Mutating a nanobody against an ACT domain-containing protein

Target, an ACT domain-containing protein from Gammaproteobacteria: MPRNGGPRLAIVNANVPHMIERISKAISGAGINIMDMLNKSRGDIACTLVDTAASVSAETVAQISDIEGVLGVRVL

Starting nanobody binder, numbered sequentially: QVQLVESGGRLVQTGGSLRLSCAASGDTDSIDYLGWFRQAPGKEREFVAAIQVEDGSTYYADSVAGRFTISRDNAKNTVALQMNSLKPEDTAIYYCAAVQLYEDGDIDAYWGQGTQVTVSS

Here is the predicted structure of the unmutated complex.
């Protein structure tokens, strides 16, 4: 997924059902528009890239980090 | 490439403690996440715990939060899992995992061969 120059999150997660839904809900619940999203998997592990309209707060990063199956959250 | 070797799995009693260790070797400078998964007989492999190498942030499955602690020794390229208050449902083969994240969202995942943990009642 090409960069657009805006904020990007990388979430590495276990490849479990509803992960994209839960990530999207956390970001949208913070009032931040998702501009683009990509999920790629390698067996039991996946990465979700999310381009957002505004920078995601540390509180929202912590909320995503609390989703069961998340291995890490990185602001790119 | 990255090689991972787990150690420390054994039989322990309910309520007991156990420390697993994982040694990483090879091209370890590119690893972004280190962690542990486990697989009980007849079940899919499930996430247990992970540590983000860049900042040391830790992540846990709900079933182990407050009981297990992941840590990393930078000098030795090792990651450890301290397991306290063990329950029979923690019985599984524990796998060390390493993840390299690429900027386009691609990943490489590397796995150890596993170490057996058995928790008796």
């Amino acid at each position: 997924m090409p960069r657009n120059g805006g904020p990007r999150l990388a979430i590495v997660n276990a490849n479990v059902p509803h992960m994209i839904e839960r990530i999207s809900k956390a970001i949208s619940g913070a009032g931040i528009n998702i501009m683009d999203m990509l999920n790629k998997s390698r067996g039991d592990i996946a990465c979700t890239l999310v381009d957002t309209a505004a920078s995601v707060s540390a509180e929202t990063v912590a909320q995503i980090s609390d989703i069961e199956g998340v291995l890490g959250v990185r602001v790119l | 490439q990255v090689q991972l070797v787990e150690s420390g799995g054994r039989l322990v009693q309910t309520g007991g403690s156990l420390r697993l260790s994982c040694a990483a070797s090879g091209d370890t400078d590119s690893i972004d996440y280190l962690g542990w998964f486990r697989q009980a007989p007849g079940k899919e492999r499930e996430f247990v715990a992970a540590i983000q190498v860049e900042d040391g942030s830790t992540y846990y499955a709900d079933s182990v939060a407050g009981r297990f602690t992941i840590s990393r020794d930078n000098a030795k390229n090792t990651v450890a899992l301290q397991m306290n208050s063990l329950k029979p449902e923690d019985t599984a083969i524990y796998y060390c995992a390493a993840v390299q994240l690429y900027e386009d969202g691609d990943i490489d995942a590397y796995w150890g061969q596993g170490t057996q943990v058995t928790v008796s009642s």

All structures and binding effects here are computed, not measured.

1. Problem: A colleague expects Y33V, in the binder's CDR1, to weaken binding. Do the predictions agree? Solution: No, predicted binding is stronger. Valine keeps tyrosine's packing on target V12 and L71, giving up G72, while binder Q52 and D62 gain hydrogen bonds to the backbones of target V73 and E68. The smaller side chain may let its neighbours settle closer. This mutant becomes the incumbent.

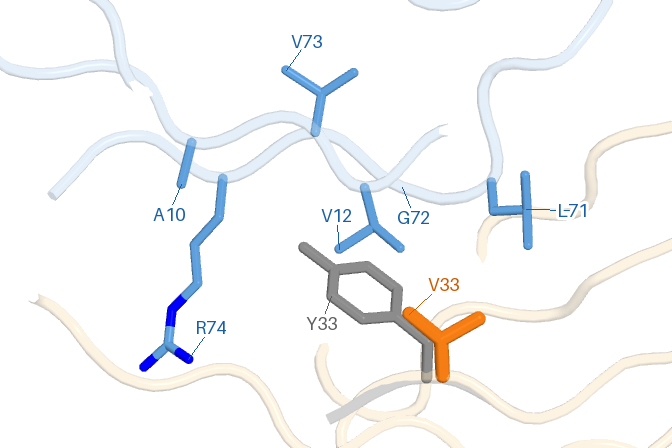
Y33V near target V12, L71 and G72, with the old side chain gray, the new one orange and target residues blue. Throughout, dashed lines are the polar contacts of just the one model drawn; the discussion ignores those that don't recur across predictions.

2. Problem: Where does A97Q/D104E, in CDR3, land relative to the incumbent? Solution: Far below it in predicted binding. Binder A97 grazed target I45, and D104 made a backbone hydrogen bond with target M1. The mutant cannot be placed reliably, so contacts explain nothing here. Both mutations are dropped.

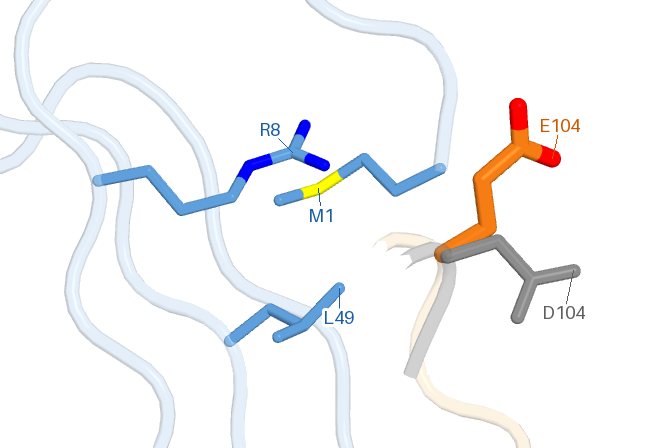
D104E with target M1, R8 and L49.

3. Problem: What does D108E, in CDR3, do to predicted affinity? Solution: It leaves it about the same. Either acid forms a salt bridge with target R42, whose flexible side chain presumably accommodates the extra length. The incumbent stays.

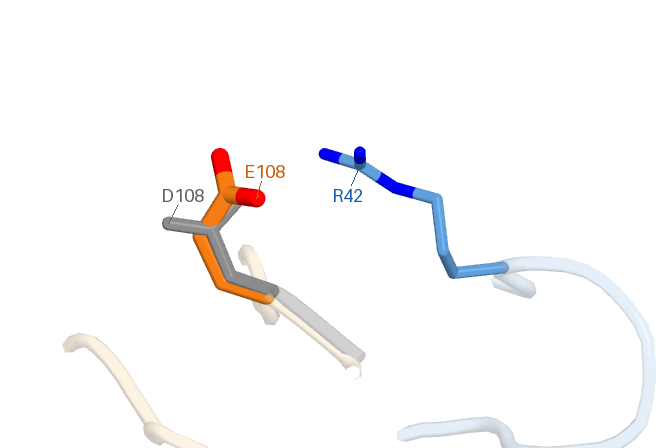
D108E with target R42.

4. Problem: Is predicted binding gained or reduced with E54R/A109P? Solution: Gained. In CDR2, position 54 trades its salt bridge with target R74 for a hydrogen bond to the target's V73 backbone, despite bringing like charges together. In CDR3, alanine only brushed target I45, whereas proline packs against target R42 and may stiffen the loop. Neither mutation can be credited alone, and both enter the incumbent.

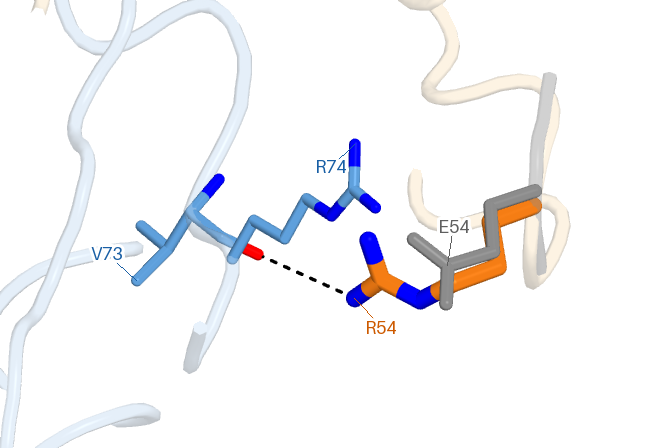
E54R with target V73 and R74.

5. Problem: Does A50T/I107Y leave predicted affinity intact? Solution: Yes, it is about unchanged. Binder T50 keeps alanine's packing on target L71 and adds a hydrogen bond to its backbone. Binder Y107 retains isoleucine's contacts with target R42, I45 and A46, reaches C47, and hydrogen-bonds to the backbone of K40, R42 and I45. However, binder E103 and D104 lose their backbone bonds to target R8 and M1, perhaps cancelling the gains. The incumbent stays.

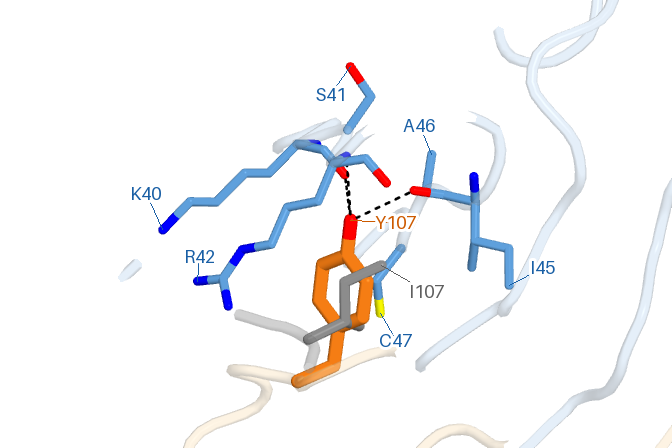
I107Y with target K40, R42, I45, A46 and C47.

6. Problem: Is my colleague right that Y59F/G105P should bind more poorly? Solution: Yes, predicted binding is far weaker. Binder Y59, in CDR2, lay against target S65, V70, L71 and G72, while G105, in CDR3, skimmed target K40, C47 and L49. No dependable pose emerges, so we cannot separate the missing hydroxyl from proline's backbone constraint. Both are dropped.

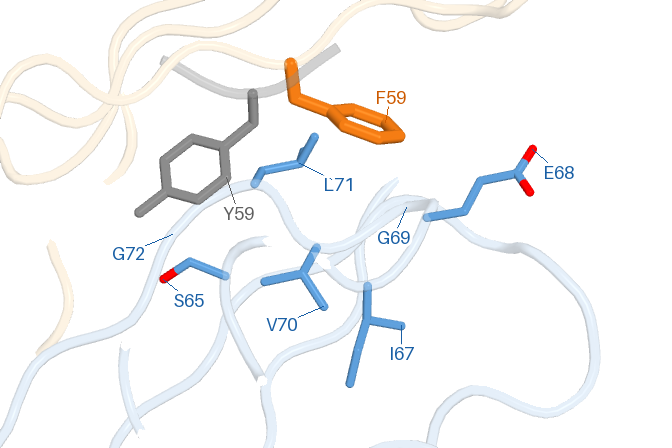
Y59F with target S65, V70, L71 and G72.

7. Problem: Where does G105A alone land? Solution: Below the incumbent in predicted binding. The new methyl packs against target L38, K40, C47 and L49, but binder R54, E103 and D104 lose their hydrogen bonds to target V73, R8 and M1. Despite new bonds from binder Y59 and D104, the loop seems to need glycine's small size or flexibility. Glycine stays.

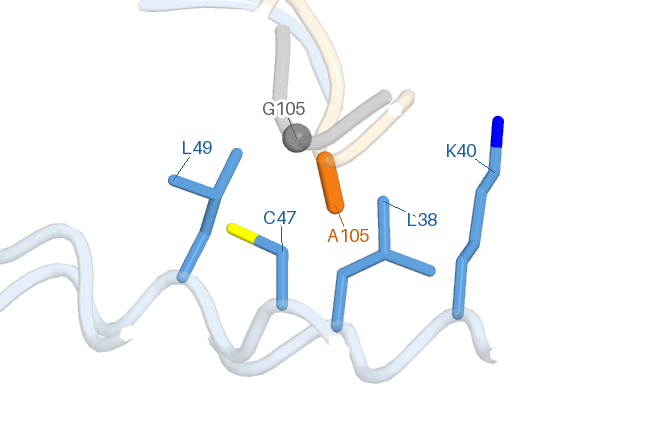
G105A with target L38, K40, C47 and L49.

8. Problem: What does D32Y/E103D do to predicted affinity? Solution: It reduces it sharply. In CDR1, position 32 exchanges its salt bridge with target R74 for packing on V12 and G72 and a bond to the V73 backbone, which binder Q52 loses. The shorter D103 no longer bonds to target R8. Either the lost charge pair or the shifted loop could be responsible. Neither mutation is kept.

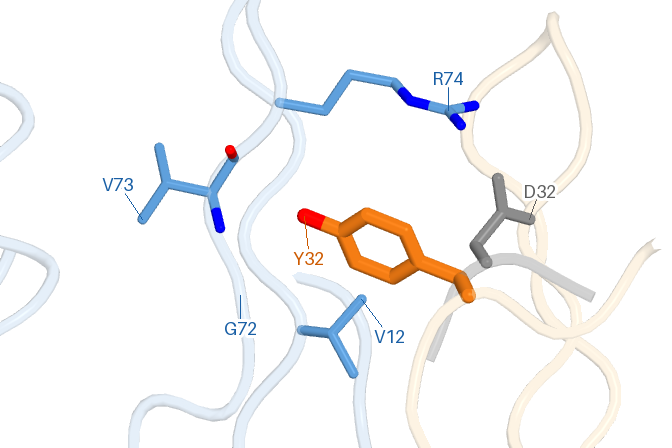
D32Y with target V12, G72, V73 and R74.

9. Problem: Is predicted binding gained or reduced with D104E/G105T? Solution: Greatly reduced. Binder E104 gains a salt bridge with target R3, a backbone bond to R8 and packing on L76. Binder T105 takes over the backbone bond to target M1, leaving glycine's place by K40, C47 and L49. This suggests a rearranged loop, again with glycine replaced. The incumbent stays.

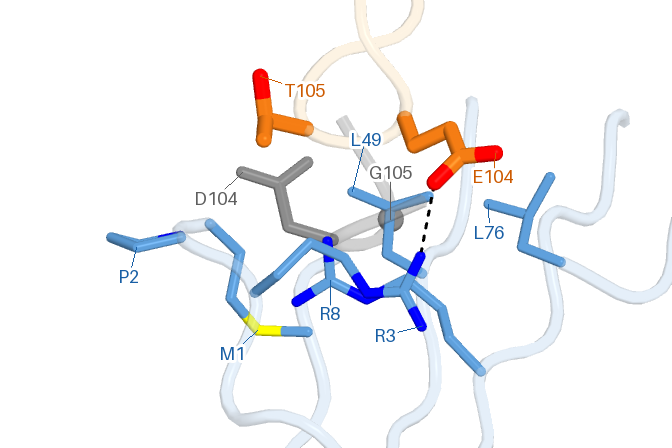
D104E/G105T with target M1, R3, R8 and L76, the old binder laid onto the new pose.

10. Problem: Does Q52W/A97F leave predicted affinity intact? Solution: No, it drops steeply. In CDR2, tryptophan replaces glutamine's bond to the target's V73 backbone with packing on V12, G72 and R74. Binder F97 presses on target I45 and L71, while binder V33 loses target V12 and L71. The rings may crowd an already occupied surface. Both are dropped.

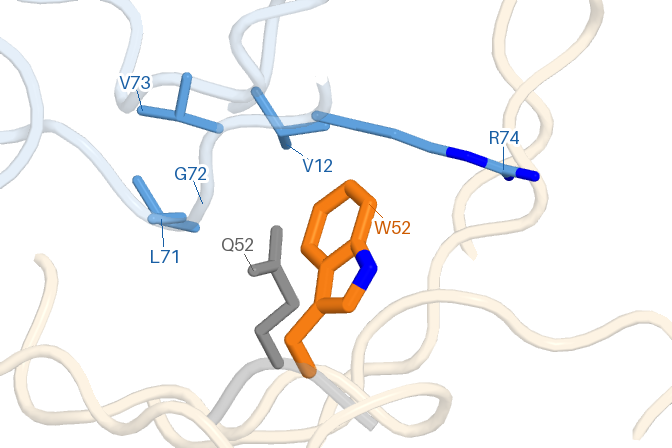
Q52W with target V12, G72, V73 and R74.

11. Problem: My colleague expects V33Y/E103A to weaken binding. Is that the prediction? Solution: Yes, by a wide margin. Tyrosine regains target G72, but binder Q52 and R54 lose their bonds to the target's V73 backbone, echoing the first mutant in reverse. Binder A103 also loses the backbone bond to target R8, so tyrosine may not be solely responsible. The incumbent stays.

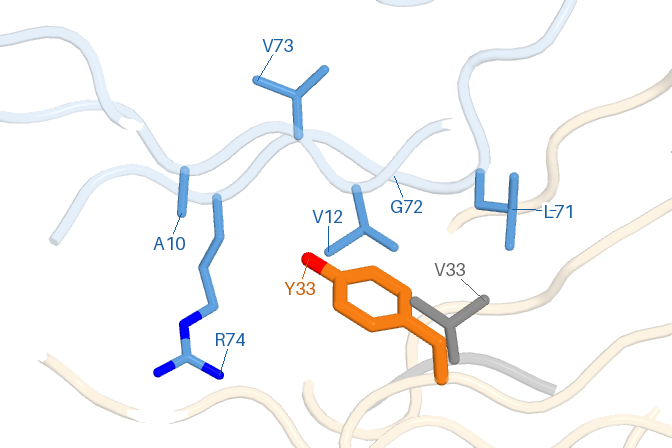
V33Y with target V12, L71, G72 and V73.

12. Problem: Where does L101F, in CDR3, land? Solution: Below the incumbent in predicted binding. Leucine rested on target C47, and phenylalanine also reaches A10, L49 and L76, yet binder R54 loses its bond to target V73. The ring may be too bulky for the binder to sit as before. Leucine stays.

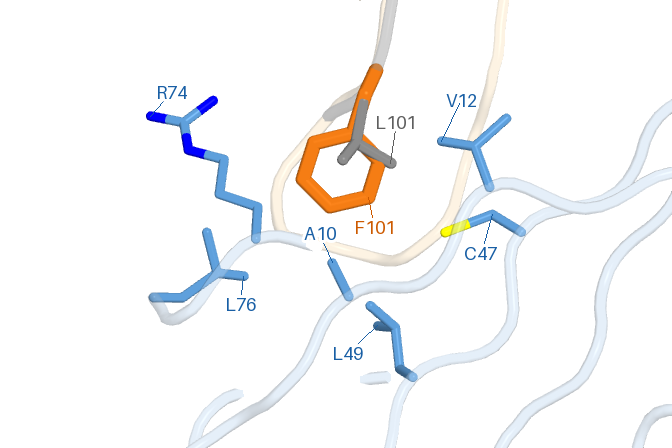
L101F with target A10, C47, L49 and L76.

13. Problem: What does Y59N/I107T do to predicted affinity? Solution: It reduces it. Binder N59 replaces aromatic packing with hydrogen bonds to the backbone of target S65, I67 and V70. Binder T107 makes a backbone bond to target R42 but gives up isoleucine's packing on R42, I45 and A46. Polar contacts apparently fail to repay the lost nonpolar cover. Neither mutation is kept.

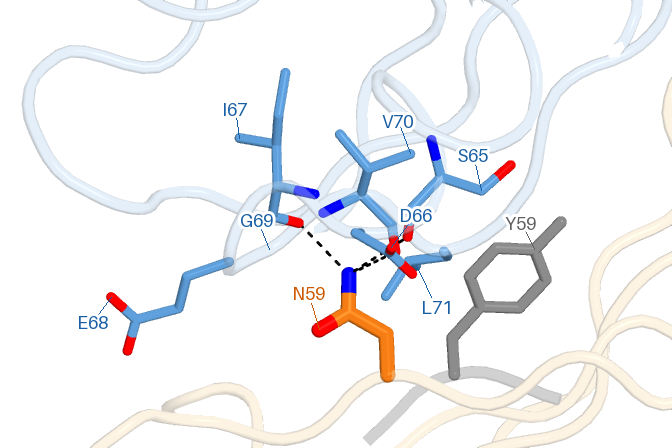
Y59N with target S65, I67, V70 and L71.

14. Problem: Is predicted binding gained or reduced with V33T/Y59I? Solution: Much reduced. Threonine, shaped like valine but polar, keeps target L71 and loses V12. Isoleucine keeps target S65, V70 and L71 but misses G72. Binder Q52 and R54 also lose their bonds to target V73, suggesting a looser fit along this strand. The incumbent stays.

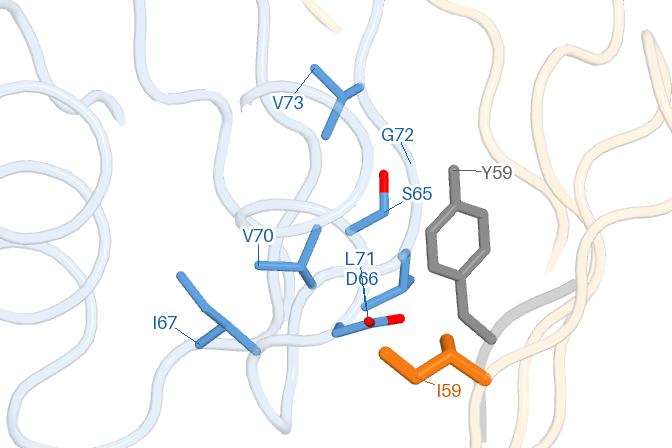
Y59I with target S65, V70, L71 and G72.

15. Problem: Does A97Y/L101V leave predicted affinity intact? Solution: No, it falls a long way. Binder Y97 packs on target I45 and L71, and binder framework residue F37 loses L71, perhaps displaced. The shorter V101 only grazes target C47, where leucine packed. Both are dropped.

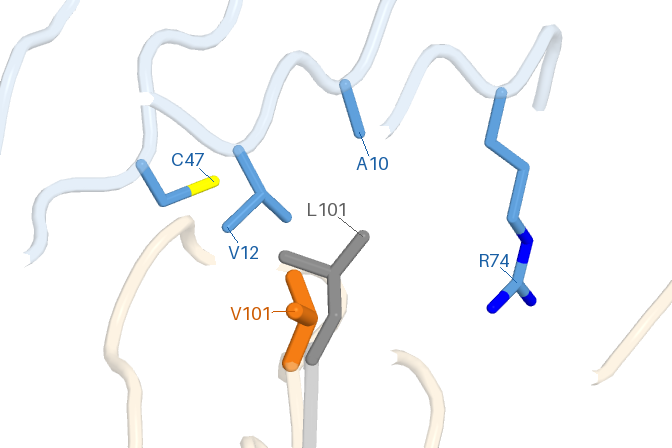
L101V with target V12 and C47.

16. Problem: Is my colleague right that L101V/P109D should bind more poorly? Solution: Yes, predicted binding is weaker. Binder V101 packs on target V12 instead of C47. Binder D109 swaps proline's packing on target R42 for a salt bridge, but binder D106 loses its own bridge to that arginine, so the charge pair seems merely relocated. The incumbent stays.

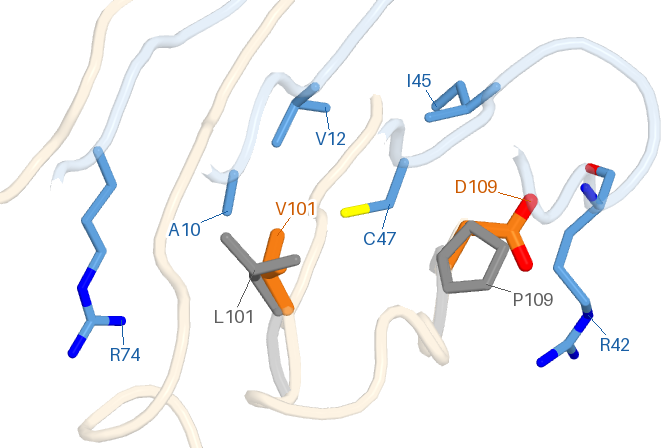
L101V/P109D with target V12, R42 and C47.

17. Problem: Where does L34N/D55E land? Solution: Above the incumbent in predicted binding. Position 34, in CDR1, has no lasting target contact before or after. In CDR2, D55 had none either, but the longer glutamate forms a salt bridge with target R74, while binder R54 loses its bond to target V73. The bridge is a plausible cause, though an indirect effect of N34 cannot be excluded. Both are kept.

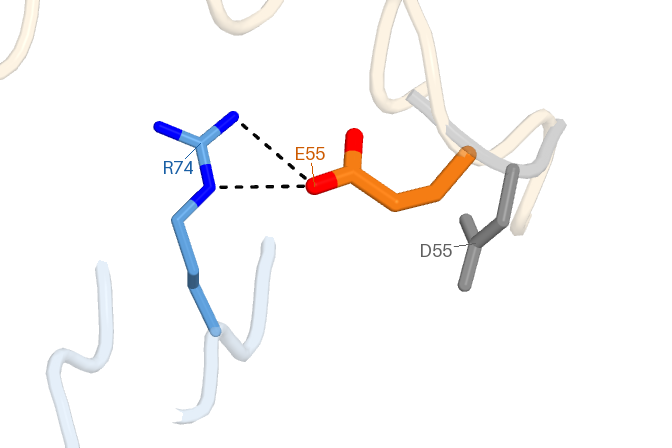
D55E with target R74.

The best design overall carries Y33V/L34N/E54R/D55E/A109P. It has a confidently modelled interface and is predicted to bind far better than the starting nanobody.

Final sequence: QVQLVESGGRLVQTGGSLRLSCAASGDTDSIDVNGWFRQAPGKEREFVAAIQVREGSTYYADSVAGRFTISRDNAKNTVALQMNSLKPEDTAIYYCAAVQLYEDGDIDPYWGQGTQVTVSS

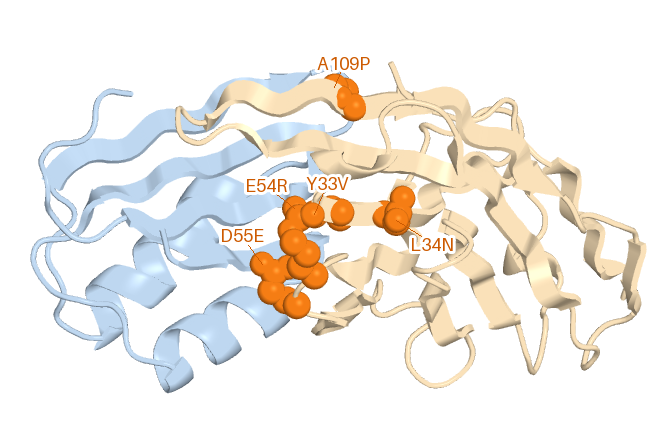
The final complex, with the target pale blue, the binder pale orange and side chains that differ from the start as orange spheres.

What does this target want? The predictions favor snug nonpolar cover of its strand residues. Binder V33, F37, F47, A50 and Y59 surround target L71, with valine preferred to tyrosine at 33. Binder F37, V99, I107 and W111 cover target I45, and the medium-sized L101 meets target V12 and C47. Tyrosine at 107 appears tolerable, at least alongside T50.

Around this core, the predictions favor acids facing the target's arginines: binder D32 and E55 at R74, and D106 at R42, where P109 also packs. Binder R45 pairs with target D44. The polar side chains of binder Q52 and Y59 bond to the target's V73 backbone, while the backbones of E103 and D104 hold target R8 and M1.

The predictions argue against replacing binder G105 or enlarging L101 to phenylalanine. Larger residues at 97, valine at 101 and replacements for Y59 also fare poorly, though only in paired mutations. Above all, they disfavor added contacts that come at the cost of the existing fit.